A small protein surface that mixes oily and charged groups asks two things of a binder: it must cover the nonpolar atoms, and it must leave nearby charges with either a partner or access to water. The site on this DUF2249 domain-containing protein from Pseudomonadota posed that problem, with prolines, methionines and a tryptophan lying among glutamates, histidines and an arginine.

Target sequence: MTERIIDARWLAPPEPMELTLAALEVLEPGGRLRLLIHREPHMLFSILEEWGYAYLTHANDDGSYDILIWHQGHPAPGSDQTLP

Starting design, a helical minibinder of 93 residues: SEKELKERVRKEYLKILRKELEKALGKEKNPVVKKSYRSLARLMATRKFFSNYFDVVVKGAGLRKEKSILAMMATAIRILFRDARKRVKRAQQ

Here is the predicted structure of the unmutated complex.
């Protein structure tokens, strides 16, 4: 299980989007990208959906967001405990 | 006011989006890439997409001037068209 982390919490636009899209360009089919960002990036979610990615969001205690992104059609994180 | 600034920016943003789409379509011969450009342009033209990105630029980057906000937003448009083309080309290989 491969997971890459992008910490974009203190970066000015458009750097968080640019870094995320660059990482997704080389993301392996079974890989995962974890994005740390200070605001919930609703505009990015629209792009992810358009381009065939799934994602999960988690709001951290400090108000930032932890967003896990993977290729649609692959098992969601933690779903490997679910029997077919 | 911020509402007045946001509406002025939205009108200019839509003009920029149209110009960038026309430029991208005019240079592109691959019909799958063209379809992707049009789909992205429709998405980026929505009030929801604009409003979300405007908030990121103003509240996240602290930009207050109309010209600066538009320059940042135009960069996002260009990035998305570039990456859409790359994604289609990769998929066709």
């Amino acid at each position: 299980m491969t997971e890459r982390i992008i910490d974009a919490r203190w970066l000015a636009p458009p750097e968080p989007m640019e870094l995320t899209l660059a990482a997704l360009e080389v993301l392996e089919p079974g890989g995962r990208l974890r994005l740390l960002i200070h605001r919930e990036p609703h505009m990015l979610f629209s792009i992810l959906e358009e381009w065939g990615y799934a994602y999960l969001t988690h709001a951290n205690d400090d108000g930032s967001y932890d967003i896990l992104i993977w290729h649609q059609g692959h098992p969601a994180p933690g779903s490997d405990q679910t029997l077919p | 006011s911020e509402k007045e600034l946001k509406e002025r920016v939205r009108k200019e943003y839509l003009k920029i989006l149209r110009k960038e789409l026309e430029k991208a379509l005019g240079k592109e011969k691959n019909p799958v890439v063209k379809k992707s450009y049009r789909s992205l342009a429709r998405l980026m033209a929505t009030r929801k997409f604009f409003s979300n990105y405007f908030d990121v630029v103003v509240k996240g980057a602290g930009l207050r001037k109309e010209k600066s906000i538009l320059a940042m937003m135009a960069t996002a448009i260009r990035i998305l068209f570039r990456d859409a083309r790359k994604r289609v080309k990769r998929a066709q290989q």

Every structure and outcome here was computed, so "better" and "worse" reflect predictions rather than measured affinities. A script chose the changes and made each mutant from the best design so far, called the template.

## Mutant 1: Asp83 to Pro

Asp83, on binder helix 4, rested against the target's Leu21 and Trp51. Changing it to Pro produced far weaker predicted binding, with no reliable pose. Proline lacks the backbone NH that a helix uses for hydrogen bonding, so it may have distorted helix 4.

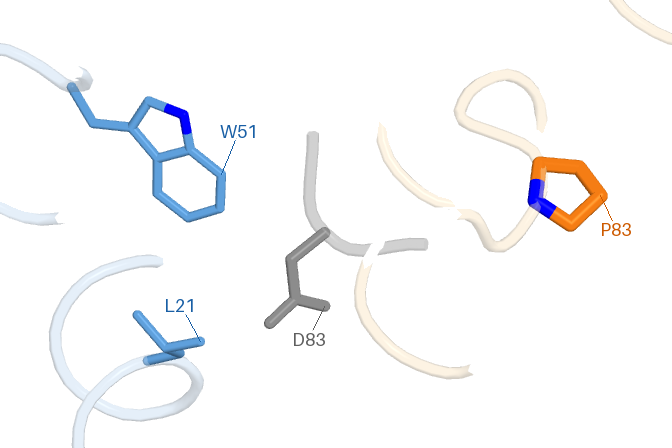
Asp83 to Pro, overlaid on the template's pose, with the old side chain gray, the new one orange, and target Leu21 and Trp51 blue. Dashes in these pictures mark polar contacts in a single prediction; some don't hold up in repeat predictions, and the text doesn't count them.

## Mutant 2: Arg87 to Lys

One turn along, binder Arg87 lay against target Trp51 and Tyr53, hydrogen bonding to the tryptophan's backbone and to the tyrosine. With Lys in its place, predicted affinity worsened sharply, and the binder could not be placed with confidence. Lysine kept the positive charge, so arginine's reach or flat, multi-donor tip probably mattered.

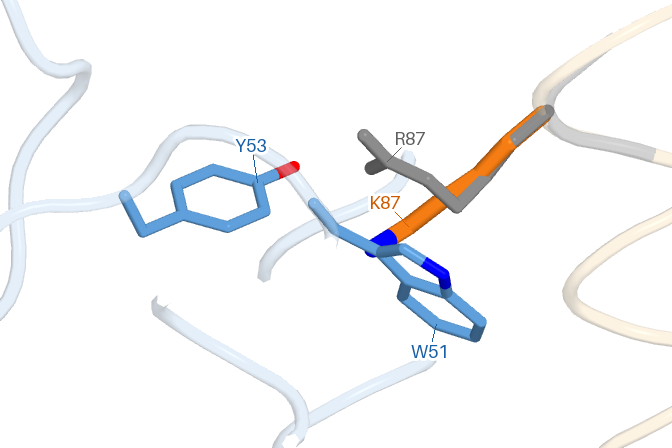
Arg87 to Lys on the template's pose, beside target Trp51 and Tyr53.

## Mutant 3: Arg87 to Val

The same arginine next became Val, and the binder's modelled hold loosened greatly. No dependable pose emerged. Valine is short, offers no side-chain hydrogen bonds and is a mediocre helix former, any of which could have contributed.

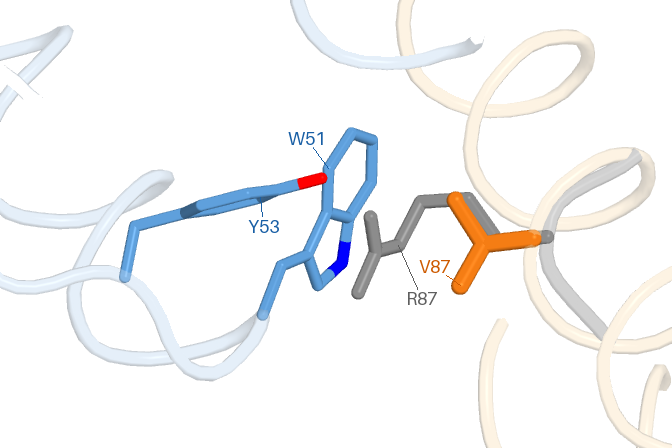
Arg87 to Val on the template's pose, near target Trp51 and Tyr53.

## Mutant 4: Arg87 to Glu

Arg87 to Glu reversed the charge facing those two target rings. The computed verdict was strongly detrimental, and the pose uncertain. A carboxylate cannot donate a hydrogen bond to a backbone carbonyl, which likely made it a poor substitute.

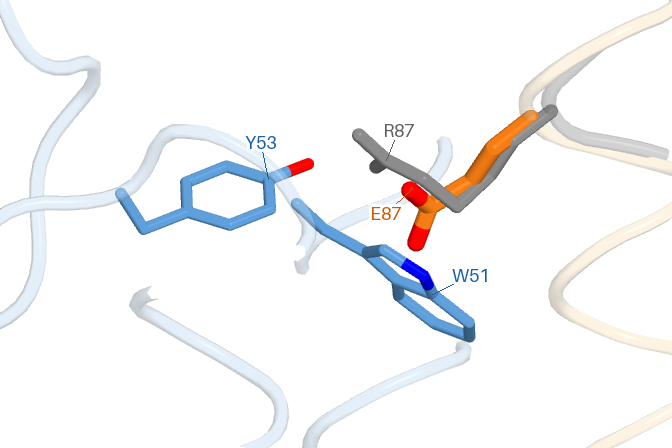
Arg87 to Glu on the template's pose, with target Trp51 and Tyr53.

## Mutant 5: Leu43 to His

Leu43, on binder helix 2, touched target Ser46. As far as predicted binding went, changing it to His was very harmful. There was no trustworthy complex to inspect, but a rigid, polar ring may have fitted badly in the leucine's space.

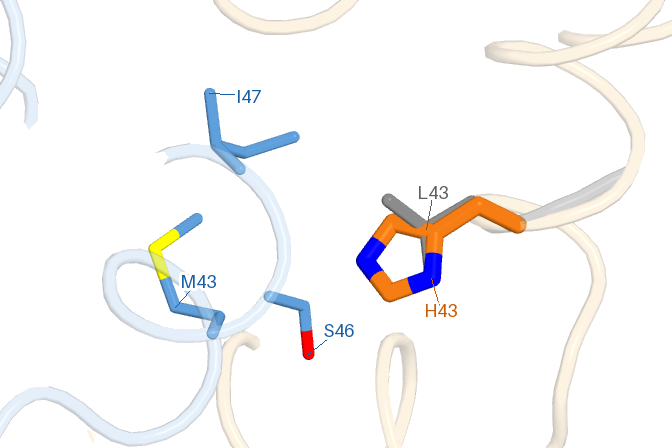
Leu43 to His on the template's pose, near target Met43, Ser46 and Ile47.

## Mutant 6: Leu40 to Phe, Ala76 to Phe, Ala84 to Leu

Three binder side chains grew together. Leu40, on helix 2 against target Trp51, became Phe. On helix 4, Ala76 became Phe and Ala84 became Leu, where the alanines had only grazed target Met17 and Trp51, respectively. The combination was predicted to impair binding severely, and gave no clear pose. Crowding around Trp51 was plausible, but no single change could be blamed.

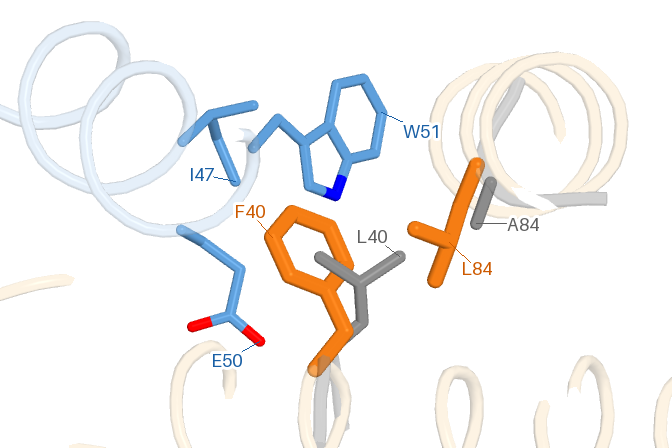
Leu40 to Phe and Ala84 to Leu on the template's pose, with target Ile47, Glu50 and Trp51.

## Mutant 7: Tyr53 to Met

The binder's own Tyr53, on helix 3, leaned on target Met43. Changing it to Met produced much weaker modelled binding and an unreliable pose. In this template, a flexible chain perhaps could not replace what the tyrosine supplied.

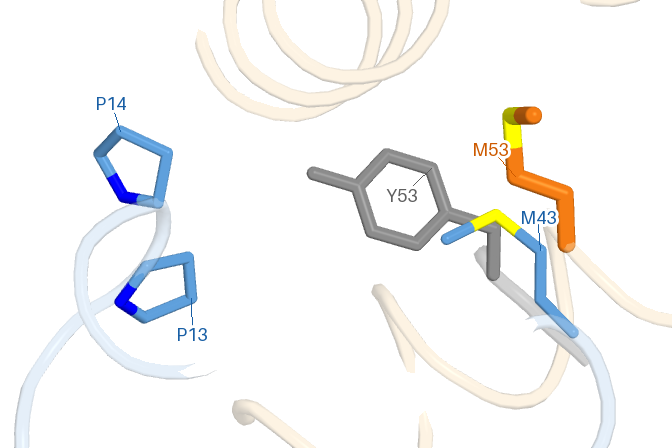
Binder Tyr53 to Met, near target Pro13, Pro14 and Met43.

## Mutant 8: Arg82 to Tyr

Binder Arg82, on helix 4, only brushed target Glu18 before becoming Tyr. Predicted affinity worsened, though less drastically than in the earlier mutants, and the pose was doubtful. Losing a positive charge near the glutamate may have cost an attraction that needed little direct contact.

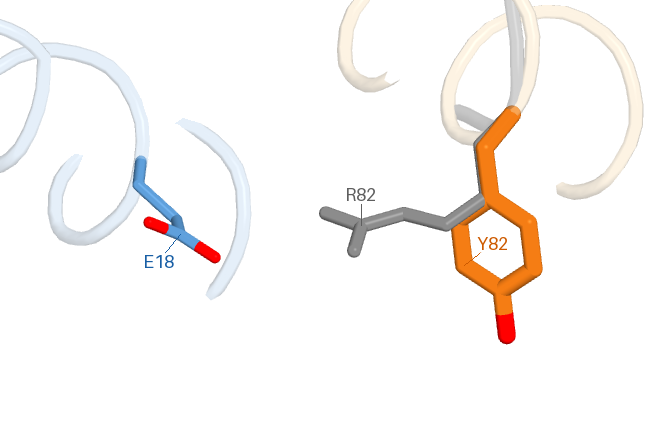
Arg82 to Tyr on the template's pose, beside target Glu18.

## Mutant 9: Leu80 to Met

Leu80, on binder helix 4, nestled against target Met17 and Ile47. With Met there, the computed hold loosened greatly and no convincing pose remained. Both residues are hydrophobic, which suggested that leucine's branched shape counted.

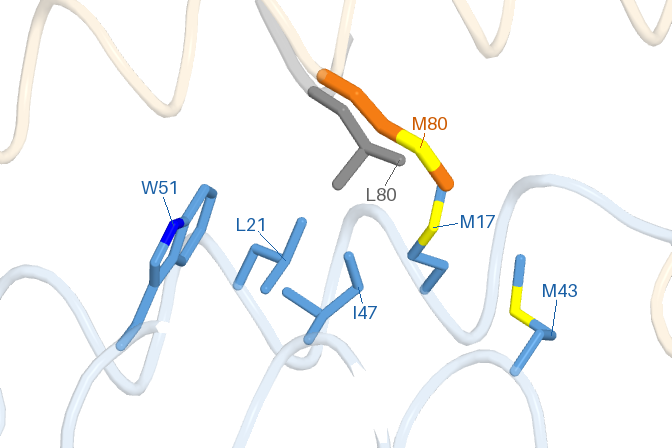
Leu80 to Met on the template's pose, among target Met17, Leu21, Met43, Ile47 and Trp51.

## Mutant 10: Leu40 to Ile

Binder Leu40, the helix 2 contact with target Trp51, became its isomer Ile. The prediction was strongly unfavorable, with no secure placement of the binder. Moving the branch nearer the backbone may have spoiled the fit against the ring or strained the helix.

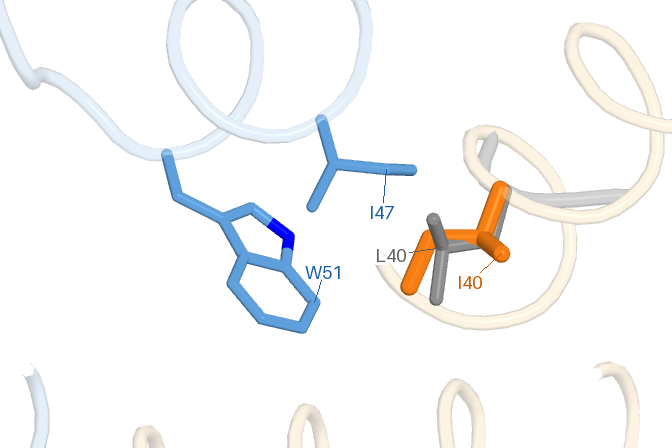
Leu40 to Ile on the template's pose, near target Ile47 and Trp51.

## Mutant 11: Tyr53 to Phe

Binder Tyr53 to Phe removed just the hydroxyl from the ring touching target Met43. For predicted binding, this was highly detrimental, and the pose was unresolved. The hydroxyl seemed to matter in this template, although its contacts with the target did not explain why.

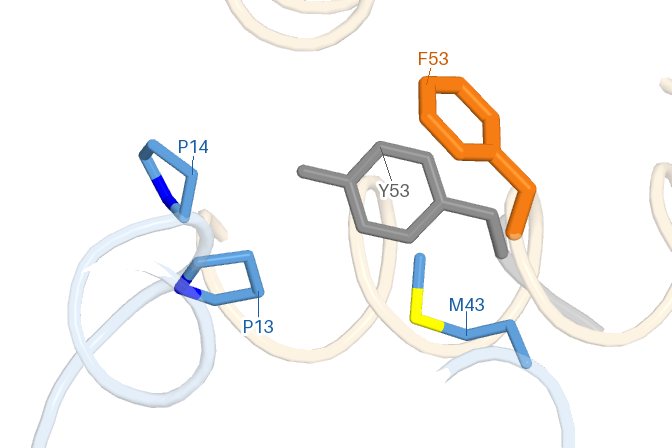
Binder Tyr53 to Phe on the template's pose, with target Pro13, Pro14 and Met43.

## Mutant 12: Arg87 to Tyr

Binder Arg87 to Tyr put an aromatic residue where arginine had met target Trp51 and Tyr53. It was predicted to impair binding badly, again without a credible pose. Four different replacements had now fared poorly, pointing to arginine's particular combination of length, shape and polarity.

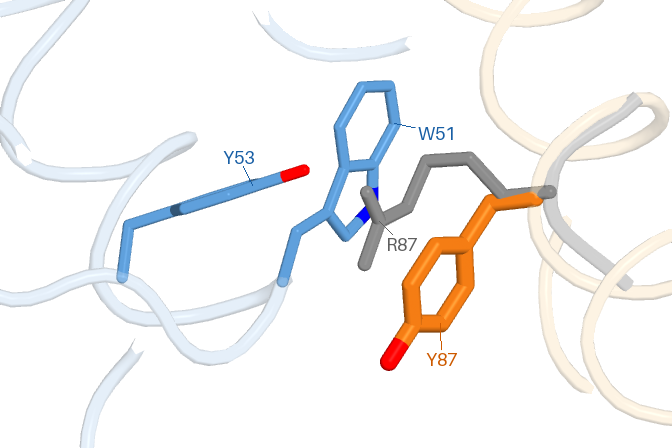
Arg87 to Tyr on the template's pose, beside target Trp51 and Tyr53.

## Mutant 13: Lys19 to Glu

Lys19, on binder helix 1, had no lasting contact with the target. Changing it to Glu produced essentially unaltered predicted binding, and the starting design remained the template. Binder Lys86 gained packing against target Glu25, but Glu19 found no partner, probably being too distant to matter.

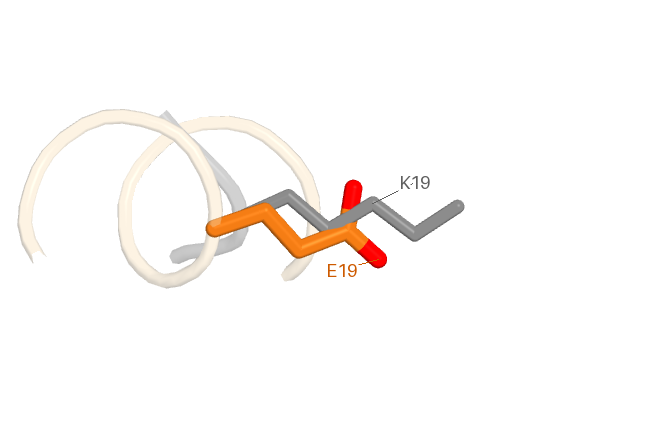
Lys19 to Glu, with no target residue close enough to draw.

## Mutant 14: Lys59 to Glu

Lys59, on binder helix 3, was in glancing contact with target Arg39 and became Glu. Predicted affinity improved, making this mutant the template. Glu59 formed a salt bridge with Arg39, while binder Thr75 lost contact with target Pro14. The reversal likely turned repulsion into attraction, and the contrast with position 19 suggested that location mattered more than net charge.

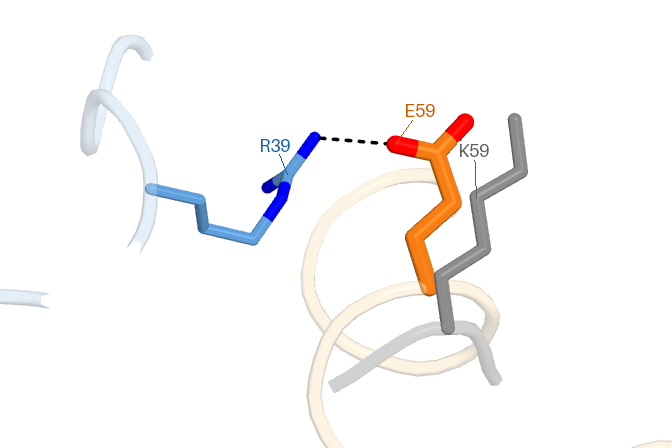
Lys59 to Glu, beside target Arg39.

## Mutant 15: Asn52 to Asp

Asn52, also on binder helix 3, sat against target His42 and Met43. With Asp there, the modelled hold tightened, and the change was kept. Asp52 touched the same residues, while binder Ile79 lost contact with target Glu18 and binder Lys86 lost its salt bridge to target Glu25. These contacts did not explain the gain, though a negative charge may have suited the neighborhood of target His42 and Arg39.

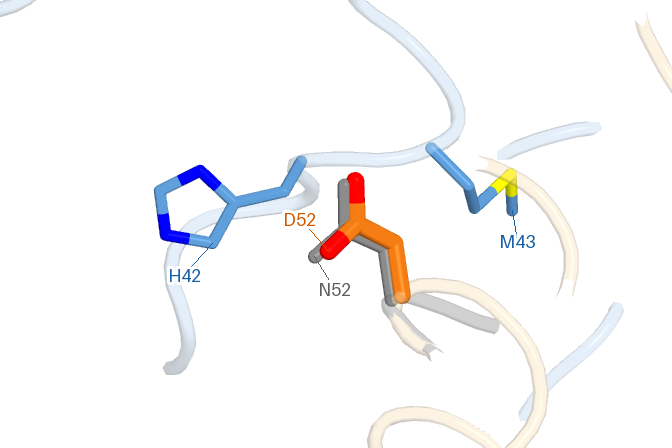
Asn52 to Asp, with target His42 and Met43.

## Mutant 16: Gly60 to Asp

Gly60, on binder helix 3, skimmed target Ala12 and Pro13 before becoming Asp. The computed verdict was beneficial, and Asp60 joined the template. It hydrogen bonded to target His38 and pressed against both His38 and Arg39, so it probably helped by reaching polar groups that glycine could not.

Elsewhere, binder Lys86 regained its salt bridge, while binder Phe49, Met72 and Asp83 lost contact with target Ser46, Pro14 and Leu21, respectively.

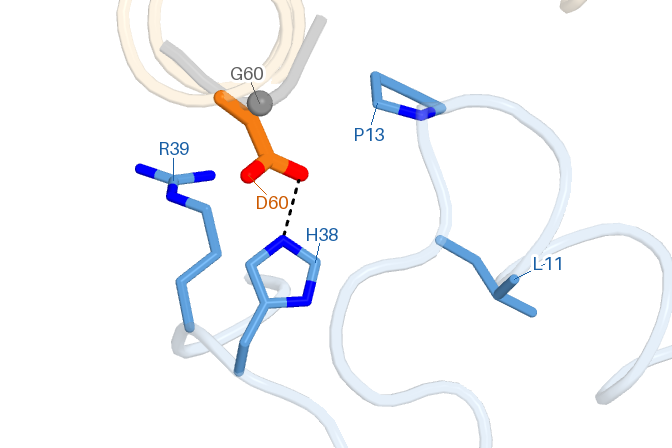
Gly60 to Asp, near target Leu11, Pro13, His38 and Arg39.

## Mutant 17: Tyr53 to Lys

Binder Tyr53, still against target Met43, became Lys. In terms of predicted binding, this was very damaging, so the template stood. No firm pose emerged, and the cost of burying a charge beside methionine was one likely reason.

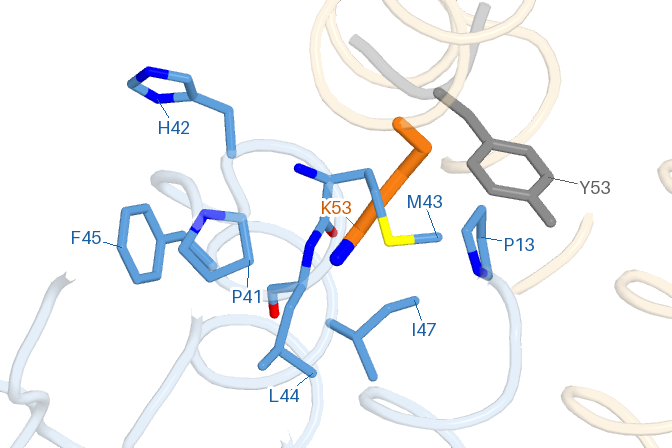
Binder Tyr53 to Lys on the template's pose, with target residues including Pro13, His42, Met43 and Ile47.

## Mutant 18: Asp83 to Tyr

Binder Asp83, on helix 4, now packed only against target Trp51. Changing it to Tyr was predicted to improve binding, and the change was carried forward. Tyr83 spanned target Leu21, Ala22 and Trp51, a nonpolar patch that presumably suited a ring better than a carboxylate. Binder Met72 recovered its contact with target Pro14, and binder Lys86 again lost its salt bridge.

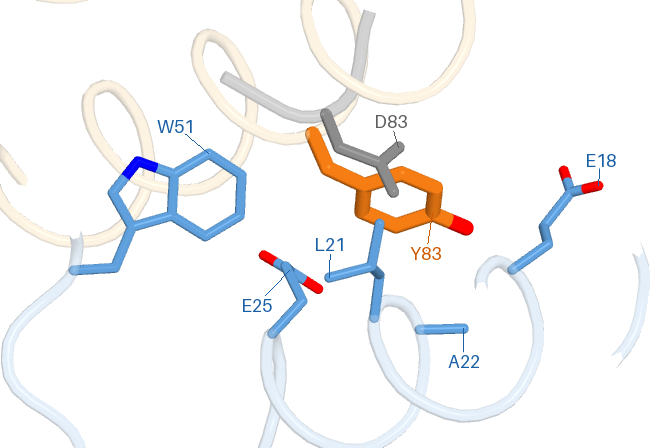
Asp83 to Tyr, among target Glu18, Leu21, Ala22, Glu25 and Trp51.

## Mutant 19: Tyr53 to Leu, Lys67 to Glu, Ala76 to Tyr

Binder Tyr53, against target Met43, became Leu. On helix 4, Lys67, with no persistent target contact, became Glu, and Ala76, which grazed target Met17, became Tyr. Together they produced tighter predicted binding and a new template.

Leu53 kept the Met43 contact, Glu67 stayed unengaged, and Tyr76 covered target Pro13, Pro14, Met17 and Met43. Binder Leu43 and Ile79 lost packing against target Ile47 and Glu18, respectively, and binder Arg87 lost its hydrogen bond to the backbone of target Trp51. Perhaps Tyr76 took over the old tyrosine's role while Leu53 made room, which would explain why replacing Tyr53 alone had fared poorly. None of these three changes was tested separately, however.

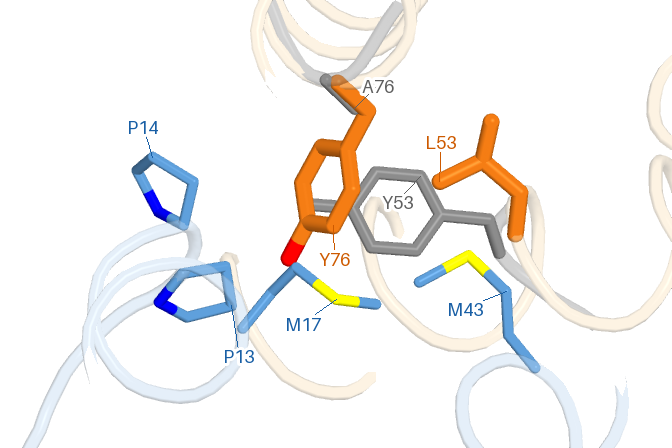
Ala76 to Tyr and Tyr53 to Leu, with target Pro13, Pro14, Met17 and Met43.

## What the predictions favored

Mutant 19 was the best design overall, with a confidently modelled interface and far better predicted binding than the start. It carried Asn52 to Asp, Tyr53 to Leu, Lys59 to Glu, Gly60 to Asp, Lys67 to Glu, Ala76 to Tyr and Asp83 to Tyr.

Final sequence: SEKELKERVRKEYLKILRKELEKALGKEKNPVVKKSYRSLARLMATRKFFSDLFDVVVEDAGLRKEESILAMMATYIRILFRYARKRVKRAQQ

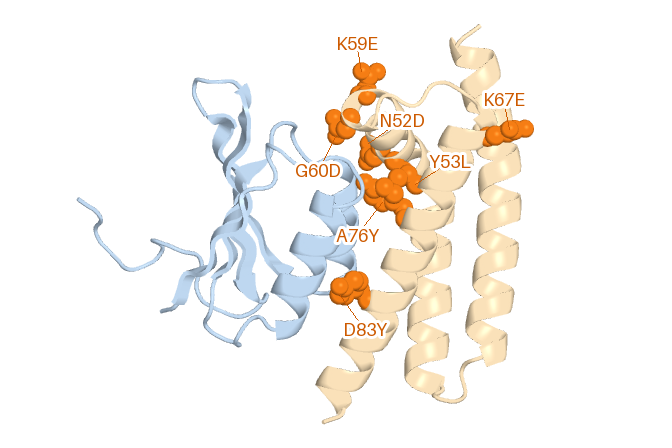
The final complex, with the target pale blue, the binder pale orange and side chains that differ from the start as orange spheres.

The predictions favored broad coverage of the target's nonpolar surface. Binder Tyr83 lay across target Leu21, Ala22 and Trp51, and binder Tyr76, accompanied by Leu53, covered the target's prolines and methionines. Around them, binder Phe49, Val56, Met72 and Ile79 added hydrophobic contacts, with leucine preferred at binder positions 40, 43 and 80.

They also favored acidic residues at binder positions 52, 59 and 60, facing target His38, Arg39 and His42. In the final model, Asp60 rather than Glu59 held the salt bridge to Arg39. On helix 4, arginine was preferred at position 82, which ended up paired with target Glu18, and at position 87, which stayed against target Trp51 even without its original hydrogen bonds.

The changes to avoid, by these predictions, were proline within helix 4, replacing either of those arginines, and removing binder Tyr53 on its own. Even conservative swaps at binder Leu40 and Leu80 were costly, suggesting that this surface needed the shape of a side chain to match as well as its hydrophobicity.